Designing a minibinder for a thioredoxin-like protein from Burkholderiales

The target is a thioredoxin-like fold domain-containing protein from Burkholderiales, possibly a single domain of a longer chain.

Target sequence: MTTATATPSESRPKASALPLPSSLKAAATSAASRGQPLVVMTTLDGCPYCEVVRNNYLLPMLKSGEIEAVQIDVLDKRRNLQDFEGELVSPADQARAWKARFTPTVLFFDARGRELAERLVGMALPDFYGAYLDARLREARAKLR

The binder is a helical miniprotein of 86 residues.

Starting binder sequence: MTEVERYLRRARRLVRRNPGSDRAAREAFVLMLEAAQEANDEGDEELADELLAEIKRHVAEHGLDDPPIEHWLRQLEQMVEDSRNQ

The predicted pose of the binder on its target:
Amino acid sequence: MTTATATPSESRPKASALPLPSSLKAAATSAASRGQPLVVMTTLDGCPYCEVVRNNYLLPMLKSGEIEAVQIDVLDKRRNLQDFEGELVSPADQARAWKARFTPTVLFFDARGRELAERLVGMALPDFYGAYLDARLREARAKLR
Amino acid sequence: MTEVERYLRRARRLVRRNPGSDRAAREAFVLMLEAAQEANDEGDEELADELLAEIKRHVAEHGLDDPPIEHWLRQLEQMVEDSRNQ
């Protein structure tokens, strides 16, 4: 039995924001039906490297249809998010459960919440970030076949 | 083997197998951050402090004192400090 997900409040999207998920399970299932991993970026207000990853890589790829991507704020304890088991958690609790609180961290999931490629933590090697991201996406897509 | 030990083993292997490599040193730095987060999440304050010190030594030994590295080191310091104040 699926339930339609509605955001608890409607706010104007920021120009530099990825979608905020109400359900990781639903988002990942939708991505998988298109042969794509669900890309999840952990983020935090005031994180300049989060802006770099989001604006230079993930947003353009999302807008072109190349990826399916969402973001979660590692300090957000107010929103409800359905996890891969169907349970309601906060985005902050989800990031903690993933041990993904360094921002940005980019994760690649199948519809069952399994990581399809090694996560990308931070941006210690900015000149290589695009190549790492492309390799992870290629690996993740191959596992969805 | 603990997750802390798994991260540290990977980090040490990268540096050992790639002496003088800036890329390997930076990849090892990230693994060491993960190890410290794990120790901190387990409530092992002494291990978390030891790992933070080891990360700082690694940064110094490999000349990794540029702003991106300092940024994530500060995130780890904040994480450890926040846990201690809980």
């Amino acid at each position: 039995m699926t339930t339609a997900t509605a955001t608890p409040s409607e706010s104007r999207p920021k120009a530099s924001a990825l979608p905020l998920p109400s359900s990781l399970k639903a988002a990942a299932t939708s991505a998988a039906s298109r042969g794509q991993p669900l890309v999840v970026m952990t983020t935090l207000d005031g994180c300049p490297y989060c802006e770099v990853v989001r604006n230079n890589y993930l947003l353009p790829m999302l807008k072109s249809g190349e990826i399916e991507a969402v973001q979660i704020d590692v300090l957000d304890k107010r929103r409800n998010l359905q996890d891969f088991e169907g349970e309601l958690v906060s985005p902050a609790d989800q990031a903690r459960a993933w041990k993904a609180r360094f921002t940005p961290t980019v994760l690649f999931f199948d519809a069952r919440g399994r990581e399809l490629a090694e996560r990308l933590v931070g941006m210690a090697l900015p000149d290589f970030y695009g190549a790492y991201l492309d390799a992870r996406l290629r690996e993740a897509r191959a596992k969805l076949r | 083997m603990t997750e802390v030990e798994r991260y540290l083993r990977r980090a040490r292997r990268l540096v050992r197998r790639n002496p003088g490599s800036d890329r390997a040193a930076r990849e090892a730095f990230v693994l060491m951050l993960e190890a410290a987060q794990e120790a901190n999440d387990e409530g092992d304050e002494e291990l978390a402090d030891e790992l933070l010190a080891e990360i700082k030594r690694h940064v110094a030994e490999h000349g990794l004192d540029d702003p991106p590295i300092e940024h994530w080191l500060r995130q780890l310091e904040q994480m450890v400090e926040d846990s201690r104040n809980q």

The site on the target consists mostly of loops. One runs from Lys99 to Thr103 and presents positive charges, backbone hydrogen-bonding groups and the ring of Phe102. Another, from Val121 to Pro126, is largely nonpolar. Around them lie Cys47, Pro48, Tyr49, Glu118 and Tyr132. The binder meets this surface mainly with helices 2 and 4.

All structures and binding outcomes here are computational predictions, and none comes from an assay. Each variant is built on the current lead, initially the starting binder, and compared with it.

1. Following Q37E, the binder is predicted to bind the target much more weakly. Gln37, in binder helix 2, hydrogen-bonds to the backbone of the target's Lys99 and Arg101 and rests against Lys99 and Phe102. Glutamate gains a salt bridge with Arg101 but loses the bond to the Lys99 backbone. An amide can both donate and accept hydrogen bonds, whereas a carboxylate only accepts, so this loop probably values the donor above a complementary charge. The edit is dropped.

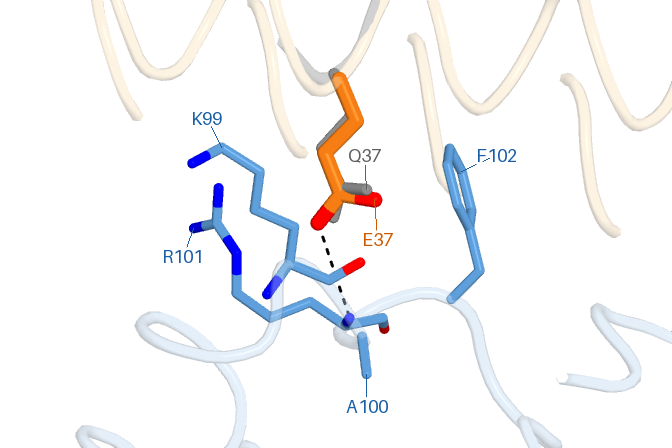
Q37E beside the target's Lys99, Ala100, Arg101 and Phe102, with the old side chain in gray, the new one in orange and target residues in blue. Dashes in these pictures mark polar contacts in a single prediction; the text goes by what most predictions agree on, which may be fewer bonds.

2. This variant carries Q37E+P68L+H71Y and is predicted to fall far short of the current lead. Glu37 again pairs with the target's Arg101, now without any bonds to the loop backbone. In binder helix 4, Leu68 keeps proline's contact with the target's Tyr49 and adds Gly122, while Tyr71 lies against Cys47 and Pro48 instead of Tyr49. Among other shifts, the binder's Arg10 and Arg26 lose their polar links to the target. Q37E is a likely contributor, given variant 1, but the other edits cannot be judged separately. None is kept.

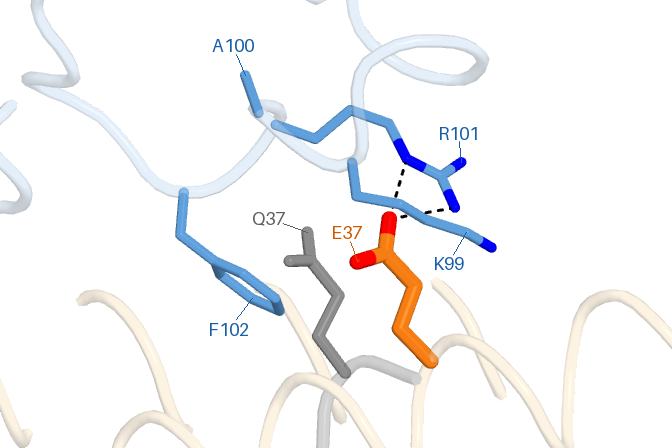
The Q37E edit of this variant, with the target's Lys99, Ala100, Arg101 and Phe102.

3. The binder receives R26H+P67V+M79L, and the predicted outcome is a steep decline in binding. In the lead, the binder's Arg26 bonds to the backbone of the target's Ala124 and lies along Ala124 and Leu125. Its Pro67 only grazes the target's Tyr49, and its Met79 rests on Arg101 and Phe102. The variant cannot be placed reliably on the target, so there are no new contacts to interpret and no single edit to blame. The lead is unchanged.

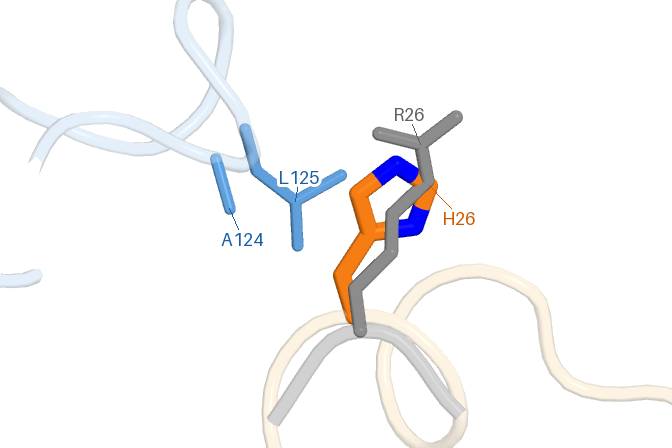
R26H, shown with the target's Ala124 and Leu125.

4. The binder is changed by M79V, and what follows is a large predicted impairment of binding. Again the model settles on no dependable arrangement of the complex. Valine is shorter than methionine, branches next to the backbone and is less comfortable in a helix. It may fail to reach from binder helix 4 to the target's Arg101 and Phe102, though no structure supports that inference. Met79 stays.

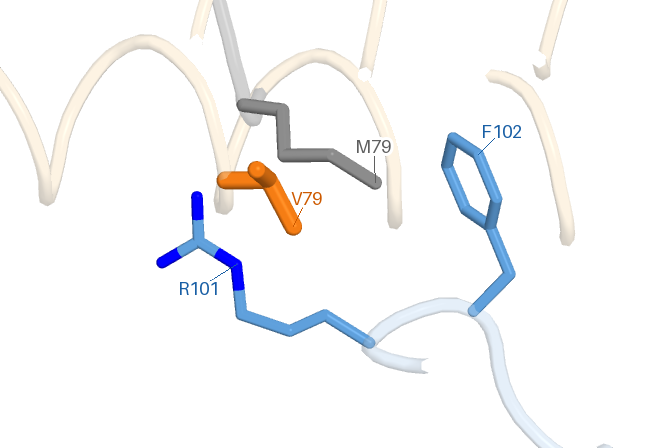
M79V, shown with the target's Arg101 and Phe102.

5. P68V+I69L+L76M leaves the binder's predicted hold on the target far looser. These helix 4 edits look conservative. Val68 still meets the target's Tyr49, Met76 still meets Phe102, and Leu69 sits against Ala124, which isoleucine only brushed. However, the binder's Gln75 loses its bond to the backbone of the target's Thr103. The reshaped side chains may seat the helix differently, although the contacts hardly account for so large a drop. All are discarded.

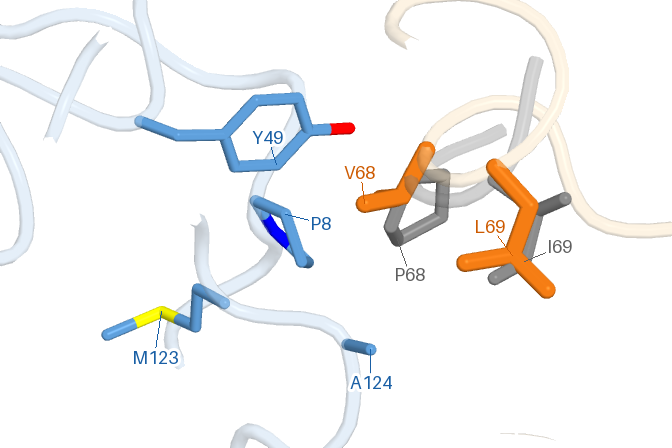
P68V and I69L, with the target's Pro8, Tyr49, Met123 and Ala124.

6. Following H71Y, the binder is expected to bind more strongly. His71, in helix 4, contacts just Tyr49 on the target. Tyrosine keeps that contact and extends across Cys47 and Pro48. Aromatic rings sit well against proline, and covering more of this patch plausibly explains the gain. The same edit was present in variant 2, a reminder that a combination can hide a useful change. This variant becomes the current lead.

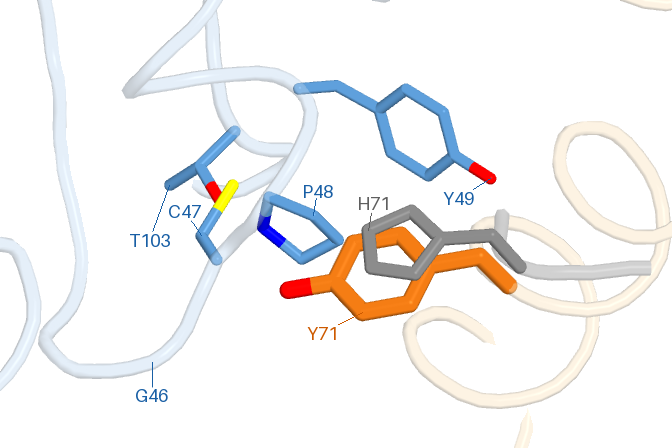
H71Y, with the target's Gly46, Cys47, Pro48, Tyr49 and Thr103.

7. The next variant carries R10P and underperforms the current lead in predicted binding. Arg10, in binder helix 1, forms a salt bridge with the target's Glu118, whereas proline makes no lasting contact. The bridge from the binder's Glu38 to the target's Lys99 also disappears. Proline removes the charge and lacks the backbone NH that a helix needs, so both lost pairing and distortion could contribute. Arg10 stays.

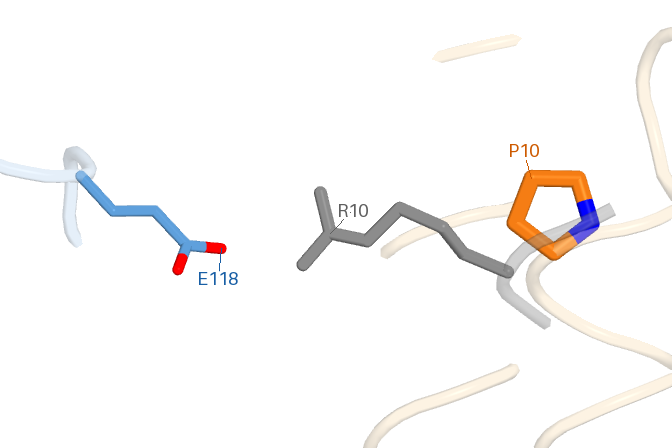
R10P, shown with the target's Glu118.

8. The edit M79R is made, and the computed outcome is a sharp decline in binding. Arginine preserves methionine's contacts with the target's Arg101 and Phe102 and even adds a hydrogen bond to the Arg101 backbone. Meanwhile, the binder's Gln37 loses its backbone bonds to the target's Lys99 and Arg101. The new side chain may be displacing Gln37, and it brings positive charge to an already positive loop. The edit is dropped.

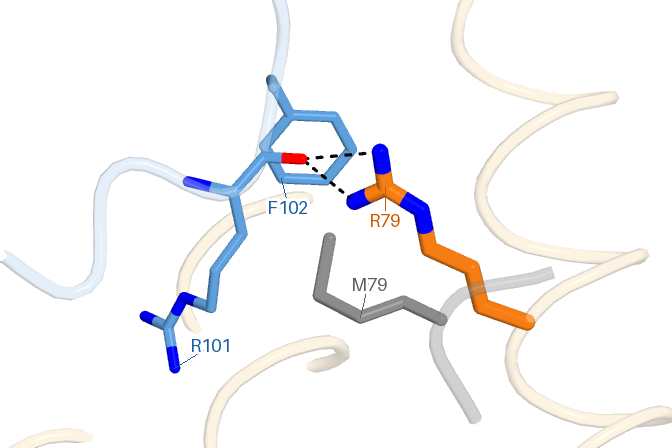
M79R beside the target's Arg101 and Phe102.

9. Binder helix 2 is changed by R23E+E34Q+E38Y, and predicted binding is enhanced. Arg23 contacts the target's Leu125, Phe128 and Tyr132, and Glu23 retains only Leu125. Gln34 stays against the target's Val121 and adds a hydrogen bond to the Lys99 backbone. Tyr38 lies against Lys99 without glutamate's salt bridge, and the binder's Asp41 now pairs with that lysine. Another amide bonding to this loop is an appealing explanation, but no variant separates the edits. All pass into the new lead.

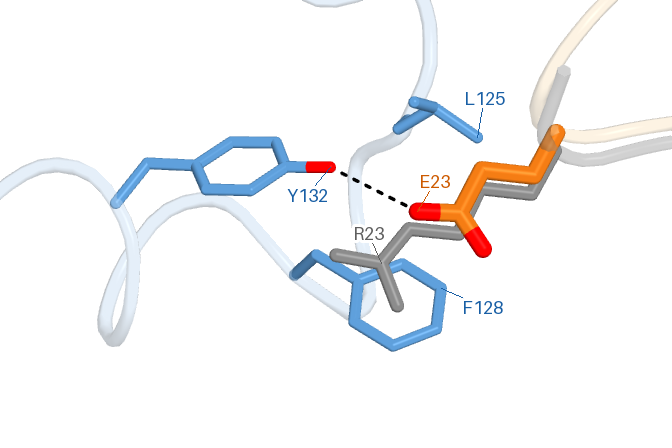
The R23E edit, with the target's Leu125, Phe128 and Tyr132.

10. M79Q leaves the modelled hold on the target much looser than the current lead's. Glutamine is about as long as methionine and still reaches the target's Arg101 and Phe102. Elsewhere, the binder's Arg26 loses its bond to the target's Ala124 backbone, and its Asp41 loses the bridge to Lys99. A polar tip may suit the Phe102 ring less well than methionine's nonpolar one, at least in this lead. Met79 is retained.

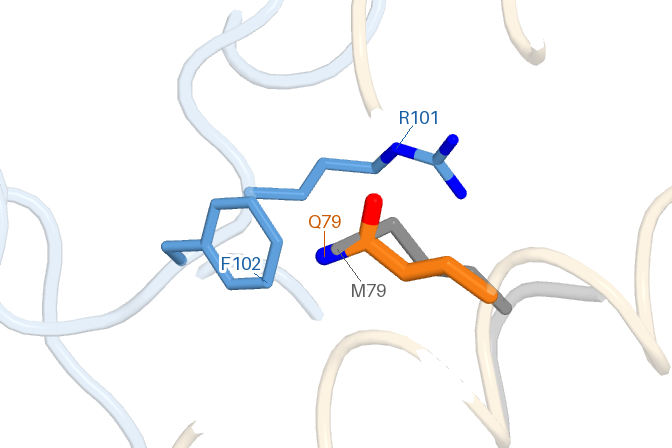
M79Q beside the target's Arg101 and Phe102.

11. Following W72S, the binder is predicted to bind more strongly. Trp72, in helix 4, contacts the target's Tyr49, Gly122, Met123 and Ala124 and bonds to the Thr103 backbone. Serine only skims Phe102 and Gly122. The binder's Pro68 gains contact with the target's Met123, while its Glu27 leaves Leu125. These contacts do not explain the improvement, though removing a bulky ring might let the helix settle more comfortably. This variant becomes the current lead.

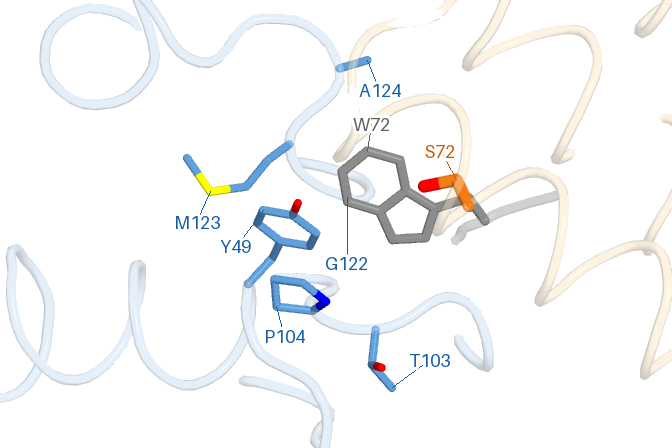
W72S, with the target's Tyr49, Thr103, Pro104, Gly122, Met123 and Ala124.

12. With L33V, the binder falls behind the current lead in predicted binding. Both side chains touch the target's Phe102 from helix 2. With valine, however, the binder's Gln37 loses a hydrogen bond to the target's Arg101, and its Asp41 loses the bridge to Lys99. Leucine's longer reach and stronger helix preference may help position these neighbors along the same face. Leu33 stays.

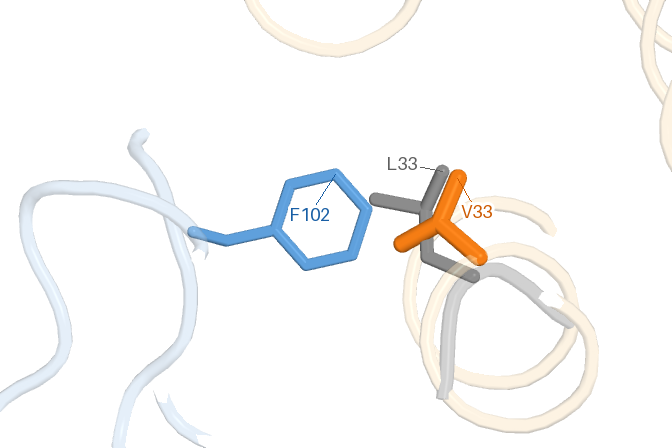
L33V, shown with the target's Phe102.

13. Helix 4 receives P68L+Y71I+M79Y, and the predicted result is a large decline in binding. In the lead, Pro68 meets the target's Tyr49 and Met123, Tyr71 covers Cys47 through Tyr49, and Met79 meets Arg101 and Phe102. The variant yields no trustworthy model of the complex. Losing Tyr71 and Met79 could each be costly, judging from earlier variants, but their shares are unknown. None of the edits is kept.

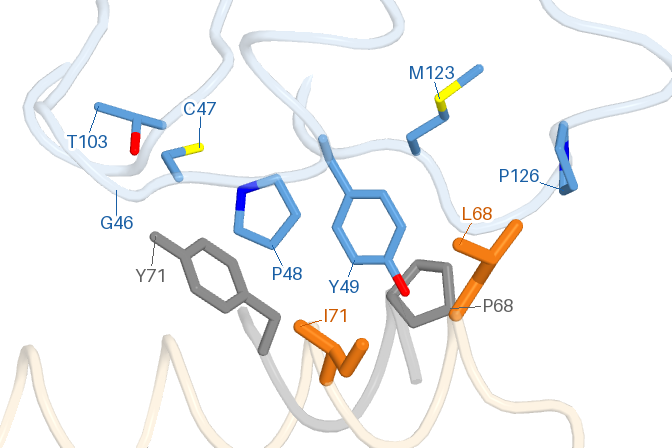
Y71I and P68L, with the target's Gly46, Cys47, Pro48, Tyr49, Thr103, Met123 and Pro126.

14. The binder is changed by R26E, and computed binding is impaired. Glutamate still lies along the target's Ala124 and Leu125, but arginine's hydrogen bond to the Ala124 backbone is gone. Arginine can donate to a backbone carbonyl and glutamate cannot, which is a likely cause, although the charge is also reversed. Arg26 stays.

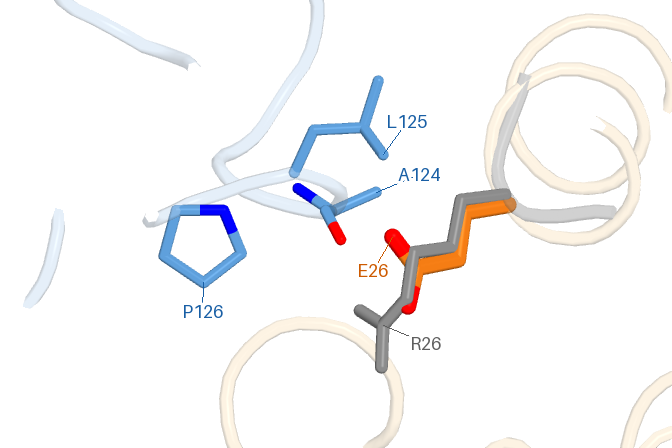
R26E, with the target's Ala124, Leu125 and Pro126.

15. Q75Y leaves the predicted hold on the target looser. Gln75, in binder helix 4, touches the target's Phe102 and bonds to both the side chain and backbone of Thr103. Tyrosine keeps these interactions and adds contact with Leu44 and a bond to the Arg101 backbone. Binder helix 2 gains some contacts, but its Arg26 no longer rests on the target's Ala124, Val30 leaves Val121, and Gln34 loses its bond to Lys99. The larger ring may improve its own surroundings at the expense of the overall fit. The edit is dropped.

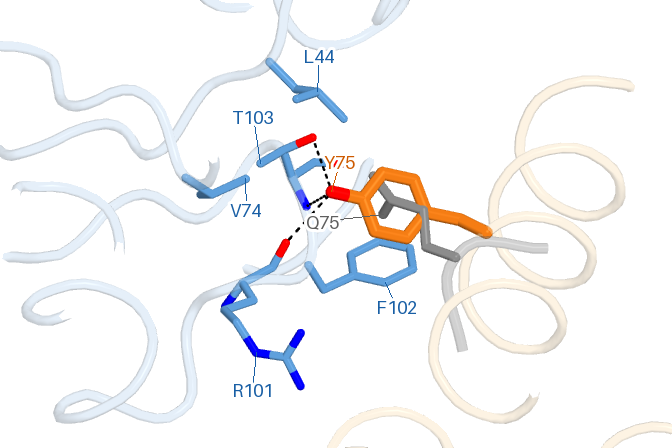
Q75Y, with the target's Leu44, Val74, Arg101, Phe102 and Thr103.

16. Following E27Y+F29Y+M79Q, the binder is predicted to bind about as strongly as before. In helix 2, Glu27 hydrogen-bonds to the target's Tyr132, whereas Tyr27 rests against Leu125 and Tyr132 and bonds to Glu118 and Arg136. Tyr29 makes fuller contact with the target's Ala124 than phenylalanine does. Gln79 keeps Phe102 but not Arg101, and the binder's Gln34 loses its bond to the target's Lys99. M79Q alone was very costly in variant 10, so the tyrosines may compensate, or the intervening W72S may make it more tolerable. The lead is unchanged.

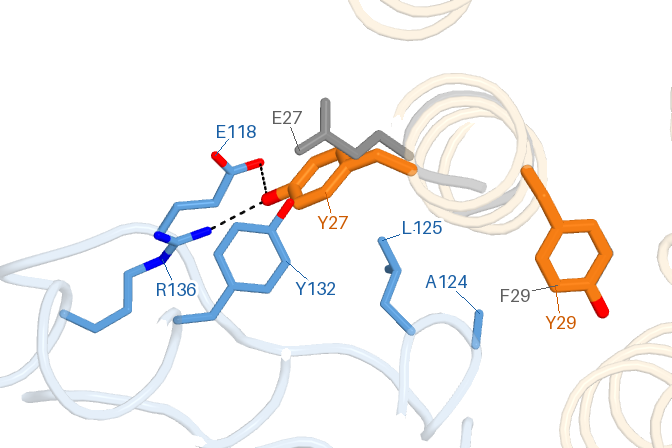
E27Y and F29Y, with the target's Glu118, Ala124, Leu125, Tyr132 and Arg136.

The best design overall is variant 11, which carries R23E+E34Q+E38Y+H71Y+W72S. It is predicted to bind far better than the starting binder, and its interface is modelled with confidence.

Final binder sequence: MTEVERYLRRARRLVRRNPGSDEAAREAFVLMLQAAQYANDEGDEELADELLAEIKRHVAEHGLDDPPIEYSLRQLEQMVEDSRNQ

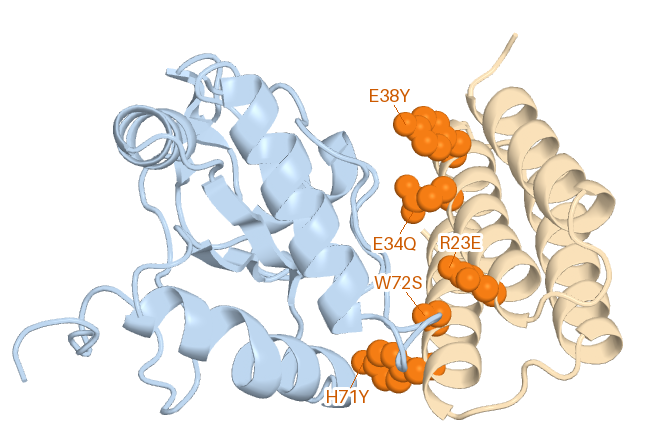
The whole final complex, with the target in pale blue, the binder in pale orange and side chains that differ from the start as orange spheres.

Along the target's Lys99 to Thr103 loop, the predictions favor neutral amides with nonpolar support. The binder's Gln37 bonds to the backbone of Lys99 and Arg101, and its Gln75 bonds to Thr103. Its Leu33, Leu76 and Met79 gather around the target's Phe102, and its Asp41 pairs with the target's Arg96, Lys99 and Arg101. Gln34 and Tyr38 also engage this loop, although they and Glu23 are supported only as a group.

Elsewhere, the predictions favor tyrosine at binder position 71 to cover the target's Cys47, Pro48 and Tyr49, and small serine over tryptophan at 72. They favor arginine at 26 as a donor to the target's Ala124 backbone, and the Arg10 that pairs with the target's Glu118.

The predictions argue against glutamate at binder position 26 or 37, proline at 10, valine at 33 and tyrosine at 75. Methionine is the safest choice at 79, where every replacement tried alone sharply weakens predicted binding and glutamine is tolerated only alongside other changes. Throughout, the predictions favor side chains that preserve their neighbors' interactions, and an added contact is not enough to promise a gain.